The target is flavodoxin from Litoribrevibacter.

Target sequence: MANITVVYGSVRGNAKTVAETATQLLNTLGHKAELVENPTAALLQSPEMDALLICTSTTGQGDIPQNLVGLYIDIQDKFPMMTNKKAGIIALGDSSYPNFCGAGEKFEELMYELQCGSVSRVTVDATETTQPMADAEPWLKEWATTL

Starting nanobody, numbered sequentially along the chain: QVQLQESGGGLVQAGGSLRLSCAASERISSIEYMGWFRQGPGKEREFAAAINIGNGNPYYADSVKGRFTISRDNDKNTVYLQMNSLKPDDTAVYYCAALPPLSRRRKRRRKRNVYWGQGTQVTVSS

The predicted pose of the binder on its target:
Amino acid sequence: MANITVVYGSVRGNAKTVAETATQLLNTLGHKAELVENPTAALLQSPEMDALLICTSTTGQGDIPQNLVGLYIDIQDKFPMMTNKKAGIIALGDSSYPNFCGAGEKFEELMYELQCGSVSRVTVDATETTQPMADAEPWLKEWATTL
Amino acid sequence: QVQLQESGGGLVQAGGSLRLSCAASERISSIEYMGWFRQGPGKEREFAAAINIGNGNPYYADSVKGRFTISRDNDKNTVYLQMNSLKPDDTAVYYCAALPPLSRRRKRRRKRNVYWGQGTQVTVSS
């Protein structure tokens, strides 16, 4: 059983829906997962958090969704070390755009900079599915076993 | 080192407008994001708005979206925050922030500095 914080960055709402569904699945699998709407860098420092799950889309120009830009800057200022914690990333994108995984890549690099104990990412391409959570679910179940 | 100087704060009645400016000591083209955080009385500092300098895209917190507009003037090395339809809840010290891009050399993994201005007080009276 792990205490999991779930955060999301959404352009059109899909990442929020994926984050909600992932939170429910993680709880069904025997973890304690909580979706946080307005995360701060201080949240990542909580001794009670074992793992972070980031569900994020990427903008059409390869950038971080609006609701996560503040967190991205806050983390760079506070530099909350993630030693012995785990990070998972569900990156939602549309491969018809250049840099369609840009937000996921930025957060993955950031998790490495924070010395996160493990970092794992899955990419779900909107051009290949109408059910993004169904594509992410096998990865999420496997990721949950590593916690 | 980037030095940031804010201006434009003050006292305004609810429904009014203010424009904040943040002038940078070096060309803003060397910065990834510039923007504004705010800290109201007894509250933690929170994100208000930012602009990606490279592509010009603006970003807003939900609490200010539709009322605030962020823009840049590359020639003046300045970022502006136009604040319209101000509410008493917008009362805060507004801090300009600048985030430089990540270093190209990974083995030089230094903490990136977020550069902060001194802050400018915005007070919205009822």
């Amino acid at each position: 059983m792990a205490n999991i914080t779930v955060v999301y960055g959404s352009v059109r709402g899909n990442a929020k829906t994926v984050a909600e569904t992932a939170t429910q699945l993680l709880n069904t699998l025997g973890h304690k997962a909580e979706l946080v709407e307005n995360p701060t860098a201080a949240l990542l420092q909580s001794p009670e958090m074992d793992a972070l799950l980031i569900c994020t889309s990427t903008t059409g120009q390869g950038d971080i969704p609006q609701n996560l830009v503040g967190l991205y800057i806050d983390i760079q200022d506070k530099f909350p070390m993630m030693t012995n914690k785990k990070a998972g990333i569900i990156a939602l994108g549309d491969s018809s755009y250049p840099n369609f995984c840009g937000a996921g890549e930025k957060f993955e690099e950031l998790m490495y900079e924070l010395q996160c104990g493990s970092v794992s990412r899955v990419t779900v391409d909107a051009t290949e599915t109408t059910q993004p959570m169904a594509d992410a679910e096998p990865w999420l179940k496997e990721w949950a076993t590593t916690l | 080192q980037v030095q940031l100087q804010e201006s434009g704060g003050g006292l305004v009645q609810a429904g009014g407008s203010l424009r904040l400016s943040c002038a940078a000591s070096e060309r803003i083209s060397s910065i990834e994001y510039m923007g504004w955080f705010r800290q109201g009385p007894g509250k933690e500092r929170e994100f208000a708005a930012a602009i990606n300098i490279g592509n010009g895209n603006p970003y807003y917190a939900d609490s200010v979206k539709g009322r605030f507009t962020i823009s840049r003037d590359n020639d003046k090395n300045t970022v502006y925050l136009q604040m319209n339809s101000l509410k008493p809840d917008d009362t805060a010290v507004y801090y300009c922030a600048a985030l430089p891009p990540l270093s190209r050399r990974r083995k030089r993994r230094r903490k990136r500095n977020v550069y902060w201005g001194q802050g400018t007080q915005v007070t919205v009276s009822s």

All structures and binding effects described here come from computation, not from measurement.

What does Tyr33His do in the binder's CDR1, where the tyrosine hydrogen-bonds to target Asp63 and packs against Val69 and Tyr72?

Result: The variant scores below the starting design, and its pose is uncertain. The shorter, more polar histidine probably cannot serve both the acid and the nonpolar patch.

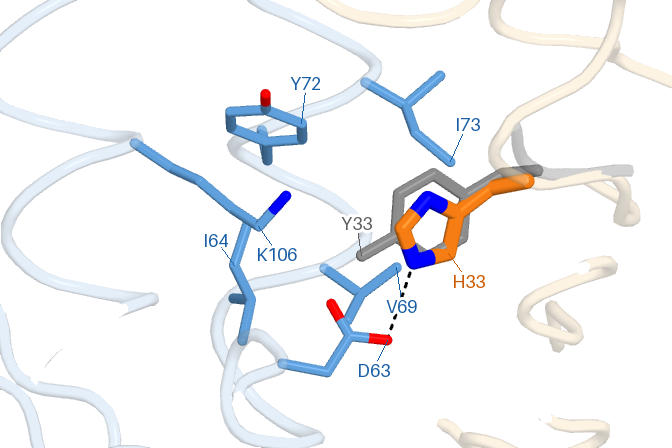
Tyr33His near target Asp63, Val69 and Tyr72, with the old side chain gray, the new one orange and target residues blue. Throughout, dashed lines are the polar contacts of just the one model drawn; the text goes by what most predictions agree on, which may be fewer bonds.

How does Leu99Gly fare in CDR3, where the leucine lies against target Tyr72 and Gln76?

Result: It is inferior by the score. Glycine only grazes Gln76, and binder Val114 loses target Ile73. New contacts form further along CDR3, but apparently do not replace the leucine's packing.

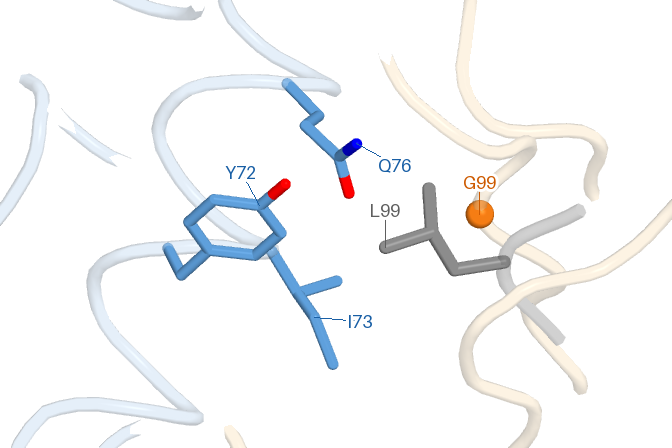
Leu99Gly beside target Tyr72, Ile73 and Gln76.

What about Tyr33Gln/Leu102Thr? Binder Tyr33 contacts target Asp63, Val69 and Tyr72, while Leu102 in CDR3 just brushes target Tyr72, Glu109 and Glu113.

Result: The pair is predicted to weaken binding, with no reliable pose. Losing the aromatic ring is the likelier cause, though the substitutions are not separated.

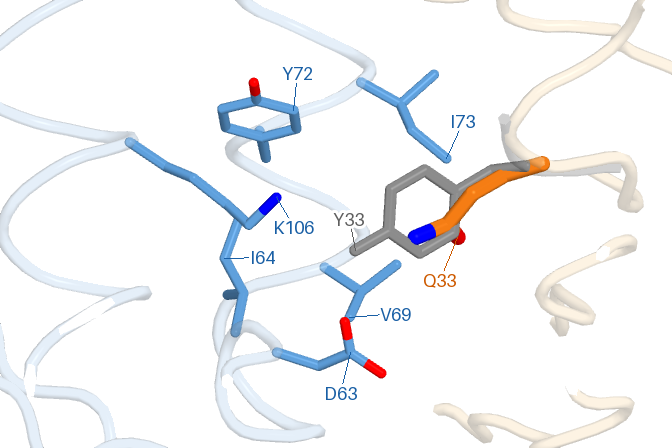
Tyr33Gln near target Asp63, Val69 and Tyr72.

What happens with Val114His, at a CDR3 valine that rests on target Ile73, Gln76 and Asp77?

Result: This scores below the starting design and cannot be placed with confidence. A polar ring may be a poor partner for the target's nonpolar Ile73.

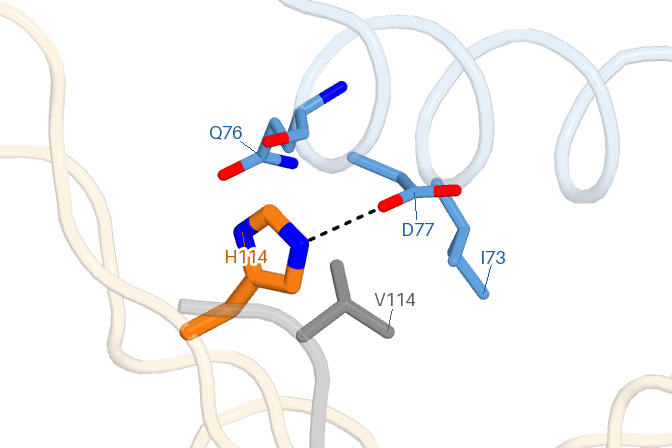
Val114His beside target Ile73, Gln76 and Asp77.

How does CDR3 respond to Leu102Ile/Arg112Pro/Val114Phe? Binder Leu102 is peripheral, Arg112 hydrogen-bonds to target Gln76, and Val114 covers target Ile73, Gln76 and Asp77.

Result: The score is about level, so the starting design stays. Ile102 packs on target Glu109, Leu110 and Glu113, Pro112 on Phe79, and Phe114 on Gln76 and Asp77. These gains may offset losses, including the hydrogen bond from binder Tyr60's backbone to target Gln66.

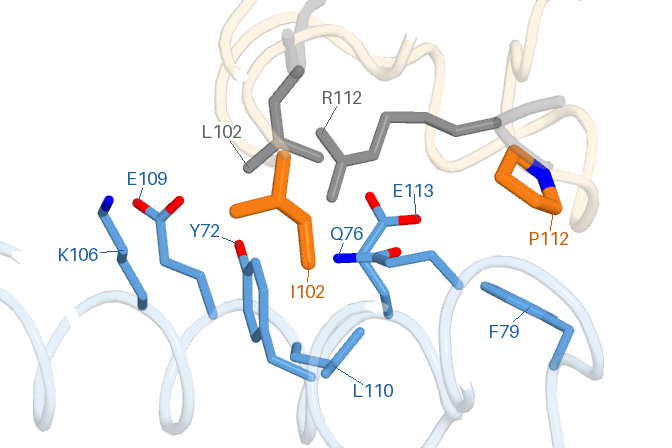
Leu102Ile and Arg112Pro with target Gln76, Phe79, Glu109, Leu110 and Glu113.

What follows from Asn57Ser/Lys111Asn/Arg112Tyr? Asn57 in CDR2 hydrogen-bonds to target Gln61, while in CDR3 Lys111 lies on target Phe79 and Arg112 bonds to Gln76.

Result: Predicted binding is essentially unchanged, and the variant is not kept. Ser57 hardly reaches Gln61, and Asn111 and Tyr112 make no lasting contact. The loop may compensate, as binder Arg105 takes over the bond to Gln76 and Leu102 packs on target Glu109.

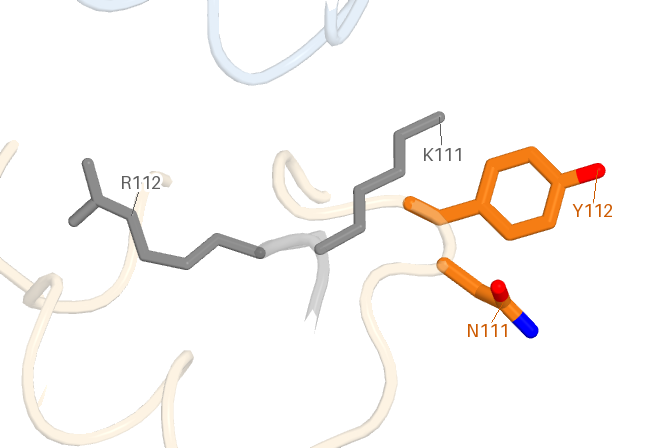
Arg112Tyr and Lys111Asn, with the old binder laid onto the new pose and no target residue close enough to draw.

What does Lys111Arg do alone, given that the binder's lysine packs on target Phe79?

Result: It scores above the starting design and becomes the current lead. Arginine keeps the Phe79 contact and adds a hydrogen bond to the backbone of target Asp77, while binder Asn55 gains one to target Gln61. The longer reach and extra donors of the guanidinium group probably help.

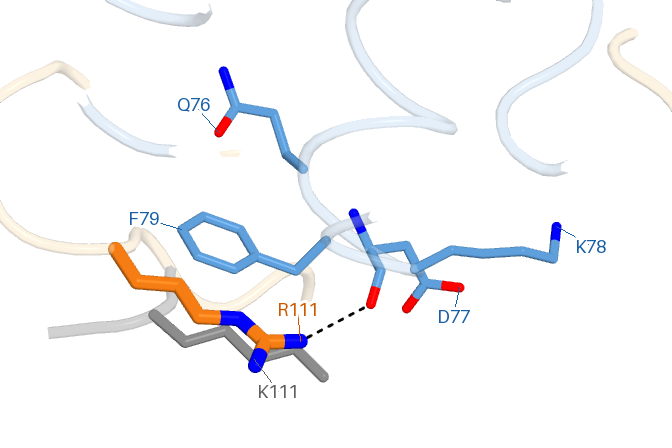
Lys111Arg beside target Asp77 and Phe79.

How does Arg111Asn/Arg112His compare? In the current lead, Arg111 holds target Asp77 and Phe79, and Arg112 hydrogen-bonds to target Tyr72.

Result: By the score, it is inferior. Asn111 scarcely meets Phe79 and His112 has no stable contact, suggesting that the shorter side chains lack reach. New bonds from binder Arg105 and Asn113 do not make up the difference.

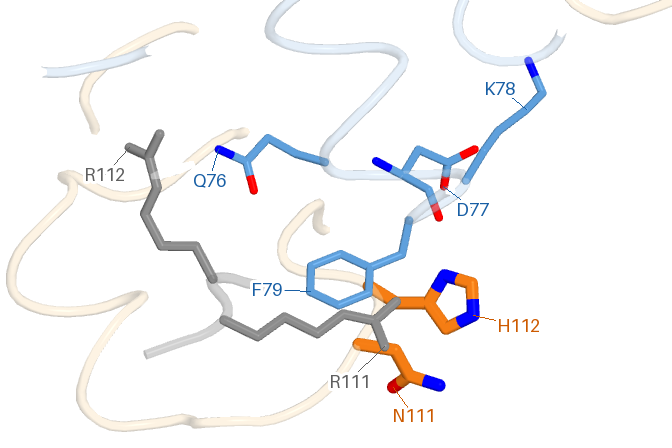
Arg111Asn and Arg112His near target Gln76, Asp77 and Phe79, with the old binder laid onto the new pose.

What comes of Tyr33Arg/Tyr59Leu? Both binder tyrosines hydrogen-bond to target Asp63 and pack on Val69. Tyr33 also covers target Tyr72 and Ile73, and Tyr59, in CDR2, covers Gln66.

Result: The variant scores far below the current lead, without a trustworthy pose. Arginine could in principle pair with Asp63, but removing both rings and their hydroxyls probably dismantles the heart of the interface.

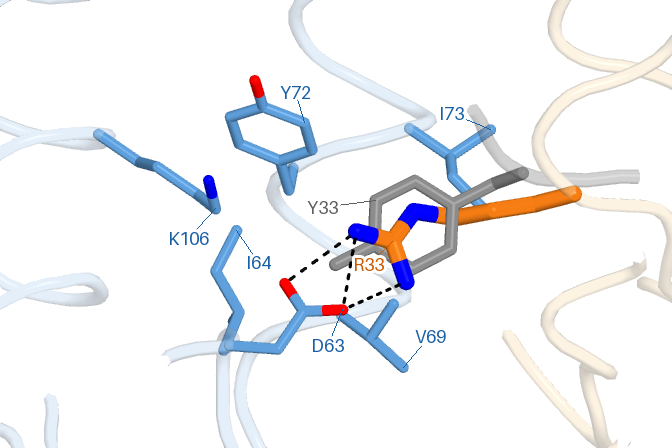
Tyr33Arg near target Asp63, Val69, Tyr72 and Ile73.

What is the effect of Asn55Thr in CDR2, where the asparagine packs against and hydrogen-bonds to target Gln61?

Result: The score hardly moves, and the current lead stands. Threonine only skims Gln61, so that hydrogen bond seems to be worth little.

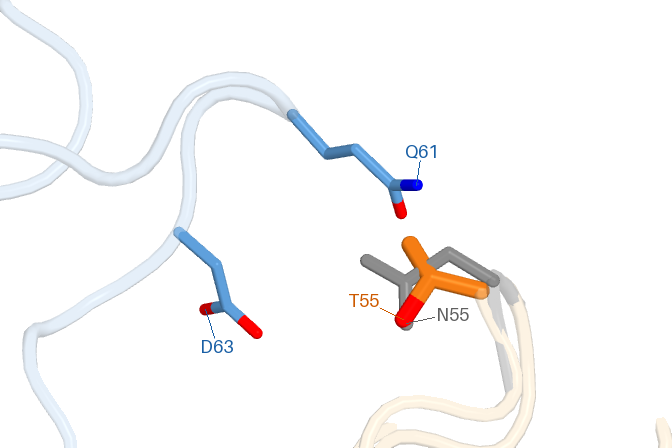
Asn55Thr near target Gln61 and Asp63.

How does Tyr33Met/Asn52Tyr/Arg111Val fare? Binder Tyr33 and CDR2's Asn52 both hydrogen-bond to target Asp63, and Arg111 contacts target Asp77 and Phe79.

Result: It is predicted to weaken binding greatly, and no dependable pose emerges. Methionine and valine cannot make the old side-chain hydrogen bonds, and tyrosine may crowd Asp63, but the blame cannot be divided.

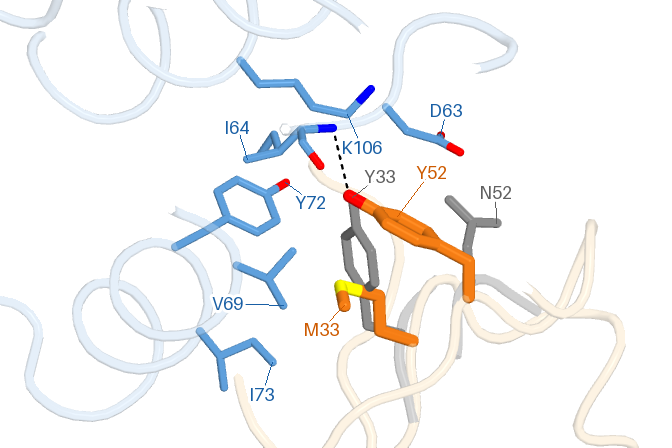
Tyr33Met and Asn52Tyr near target Asp63, Val69 and Tyr72.

What about Ile28Leu/Asn55Thr/Arg105Asp? Ile28 in CDR1 and Arg105 in CDR3 have no regular target contact, while Asn55 bonds to target Gln61.

Result: This variant is superior by the score and becomes the current lead. Thr55 packs on Gln61, while Leu28 and Asp105 remain out of contact, so the contacts do not explain the gain. Asn55Thr alone was neutral, which points to the other substitutions or the combination.

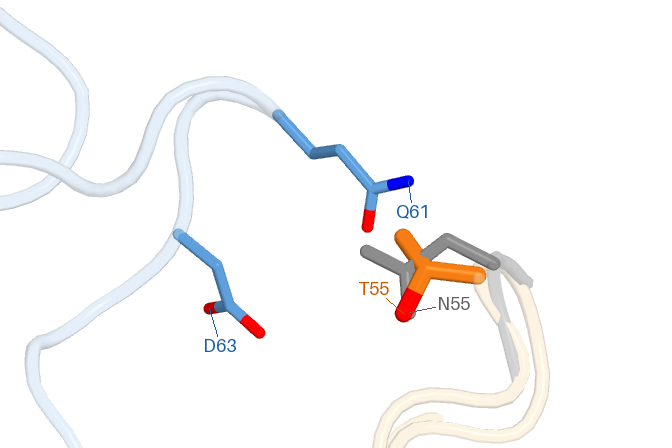
Asn55Thr beside target Gln61 and Asp63.

What happens with Asn52Phe/Arg111Lys, where binder Asn52 hydrogen-bonds to target Asp63 and Arg111 to the backbone of target Asp77?

Result: The pair falls far below the current lead in score. Lys111 retains the contacts with Asp77 and Phe79, whereas Phe52 lies against Asp63 with no hydrogen bond. A nonpolar ring beside a carboxylate is the likelier problem, though the return to lysine may contribute.

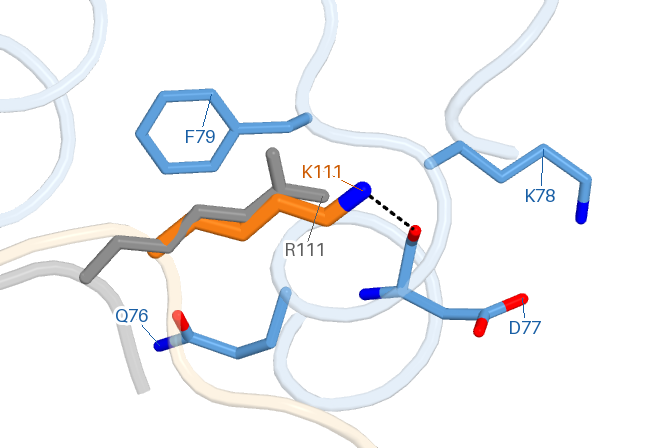
Arg111Lys beside target Asp77 and Phe79.

What does Pro101Lys do at a CDR3 position with no persistent target contact?

Result: It is predicted to strengthen binding and is carried forward. The lysine makes no persistent contact either, so any explanation is tentative. A freer backbone or added positive charge facing an acidic target might help.

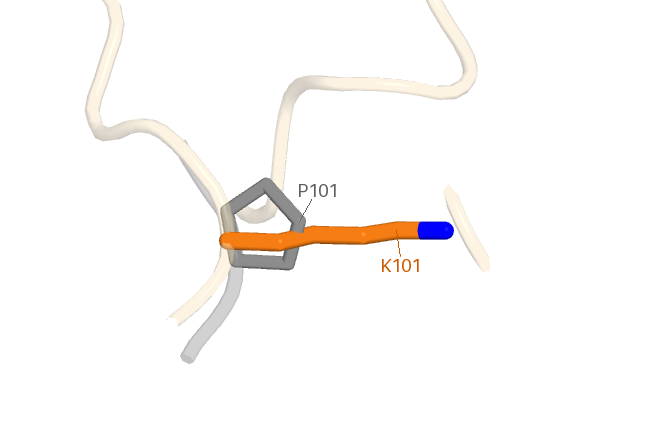
Pro101Lys, with no target residue close enough to draw.

How does Asn57Ser/Leu102Pro compare, when binder Asn57 hydrogen-bonds to target Gln61 and Leu102 just grazes target Glu113?

Result: It scores above the current lead and replaces it. Ser57 preserves the bond to Gln61, and Pro102 stays clear of the target. Proline may favorably restrict the loop, but the contacts show no clear cause and neither substitution is isolated.

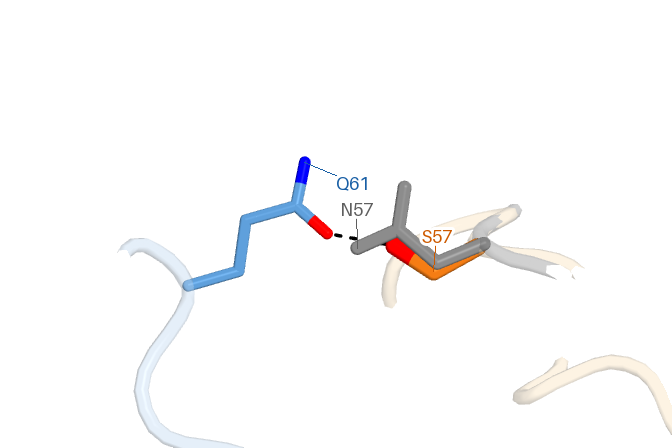
Asn57Ser beside target Gln61.

What follows from Asn52Met/Arg106Glu/Arg111Lys? Binder Asn52 bonds to target Asp63, Arg106 in CDR3 forms a salt bridge with target Glu109, and Arg111 holds target Asp77 and Phe79.

Result: The variant is inferior by the score. Met52 merely packs on Asp63, Glu106 loses the salt bridge, and Lys111 keeps only Phe79. Each substitution removes a polar interaction, so any of them could contribute.

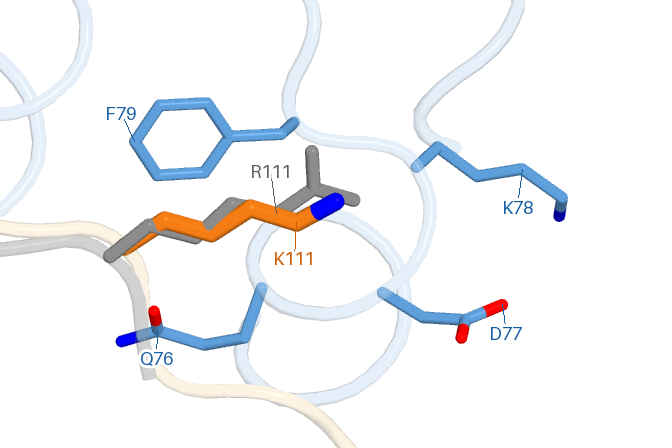
Arg111Lys near target Asp77 and Phe79.

What does Leu99His do where the binder's leucine covers target Tyr72 and Gln76?

Result: Binding is predicted to weaken. Histidine packs on target Ile73 and Gln76, while binder Glu32 picks up Tyr72 and binder Phe47 loses target Val69. As with glycine, position 99 no longer covers Tyr72, which suggests that leucine's nonpolar shape fits better.

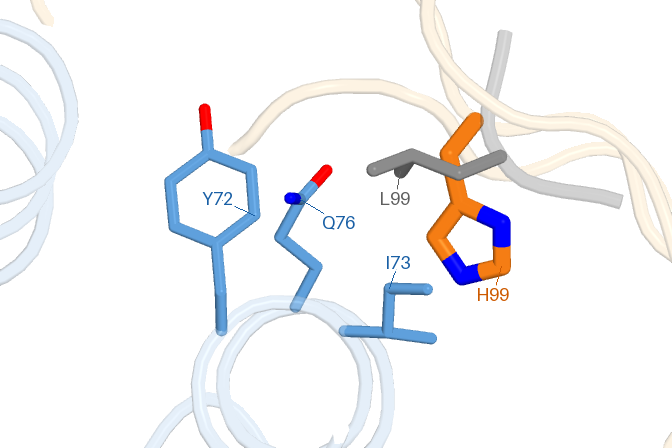
Leu99His beside target Tyr72, Ile73 and Gln76.

And what of Val114Gly, at the binder valine resting on target Ile73, Gln76 and Asp77?

Result: It scores far below the current lead. Glycine keeps none of these contacts, probably leaving a gap against the helix and loosening the base of CDR3.

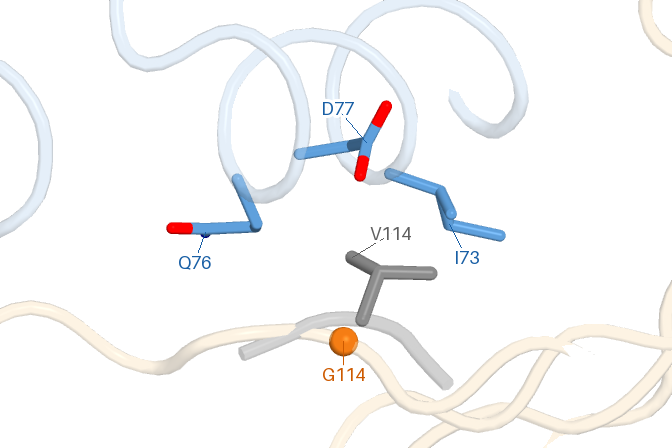
Val114Gly near target Ile73, Gln76 and Asp77.

The best design overall carries Ile28Leu/Asn55Thr/Asn57Ser/Pro101Lys/Leu102Pro/Arg105Asp/Lys111Arg. It scores far above the starting nanobody, and its interface is predicted with confidence.

Its sequence: QVQLQESGGGLVQAGGSLRLSCAASERLSSIEYMGWFRQGPGKEREFAAAINIGTGSPYYADSVKGRFTISRDNDKNTVYLQMNSLKPDDTAVYYCAALPKPSRDRKRRRRRNVYWGQGTQVTVSS

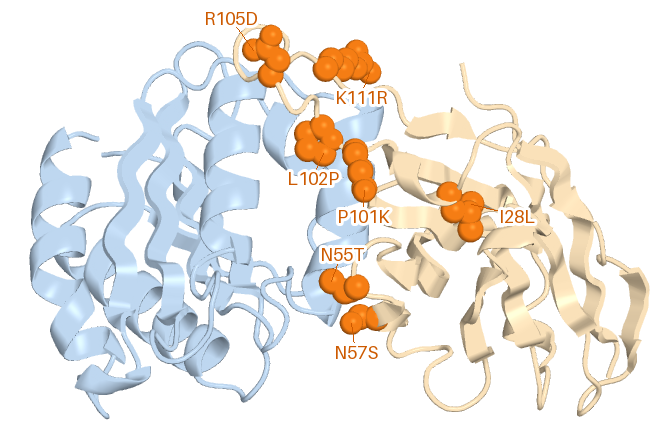
The whole final complex, with the target pale blue, the binder pale orange and side chains that differ from the start as orange spheres.

The predictions favor a binder that surrounds target Asp63 with hydrogen-bond donors and covers the helical face from Val69 to Asp77 with nonpolar side chains. Binder Tyr33 and Tyr59 do both, and the small, polar Asn52 adds another bond to Asp63. Leu99 and Val114 supply close packing, although phenylalanine at 114 is tolerated in one combination. Framework residues Phe37, Arg45, Phe47, Tyr60 and Trp116 also contact this helix but are never varied.

At the edges, the predictions favor arginine at binder position 111, reaching target Phe79 and the Asp77 backbone. The best design also pairs binder Glu32 with target Lys106, and binder Arg106 and Arg109 with target Glu109. Small polar residues suffice at binder positions 55 and 57 beside target Gln61, and CDR3 positions with little contact, such as 101 and 102, leave room for change.

The predictions argue against replacing Tyr33, putting bulky nonpolar residues at binder position 52, or using glycine or histidine at 99 or 114.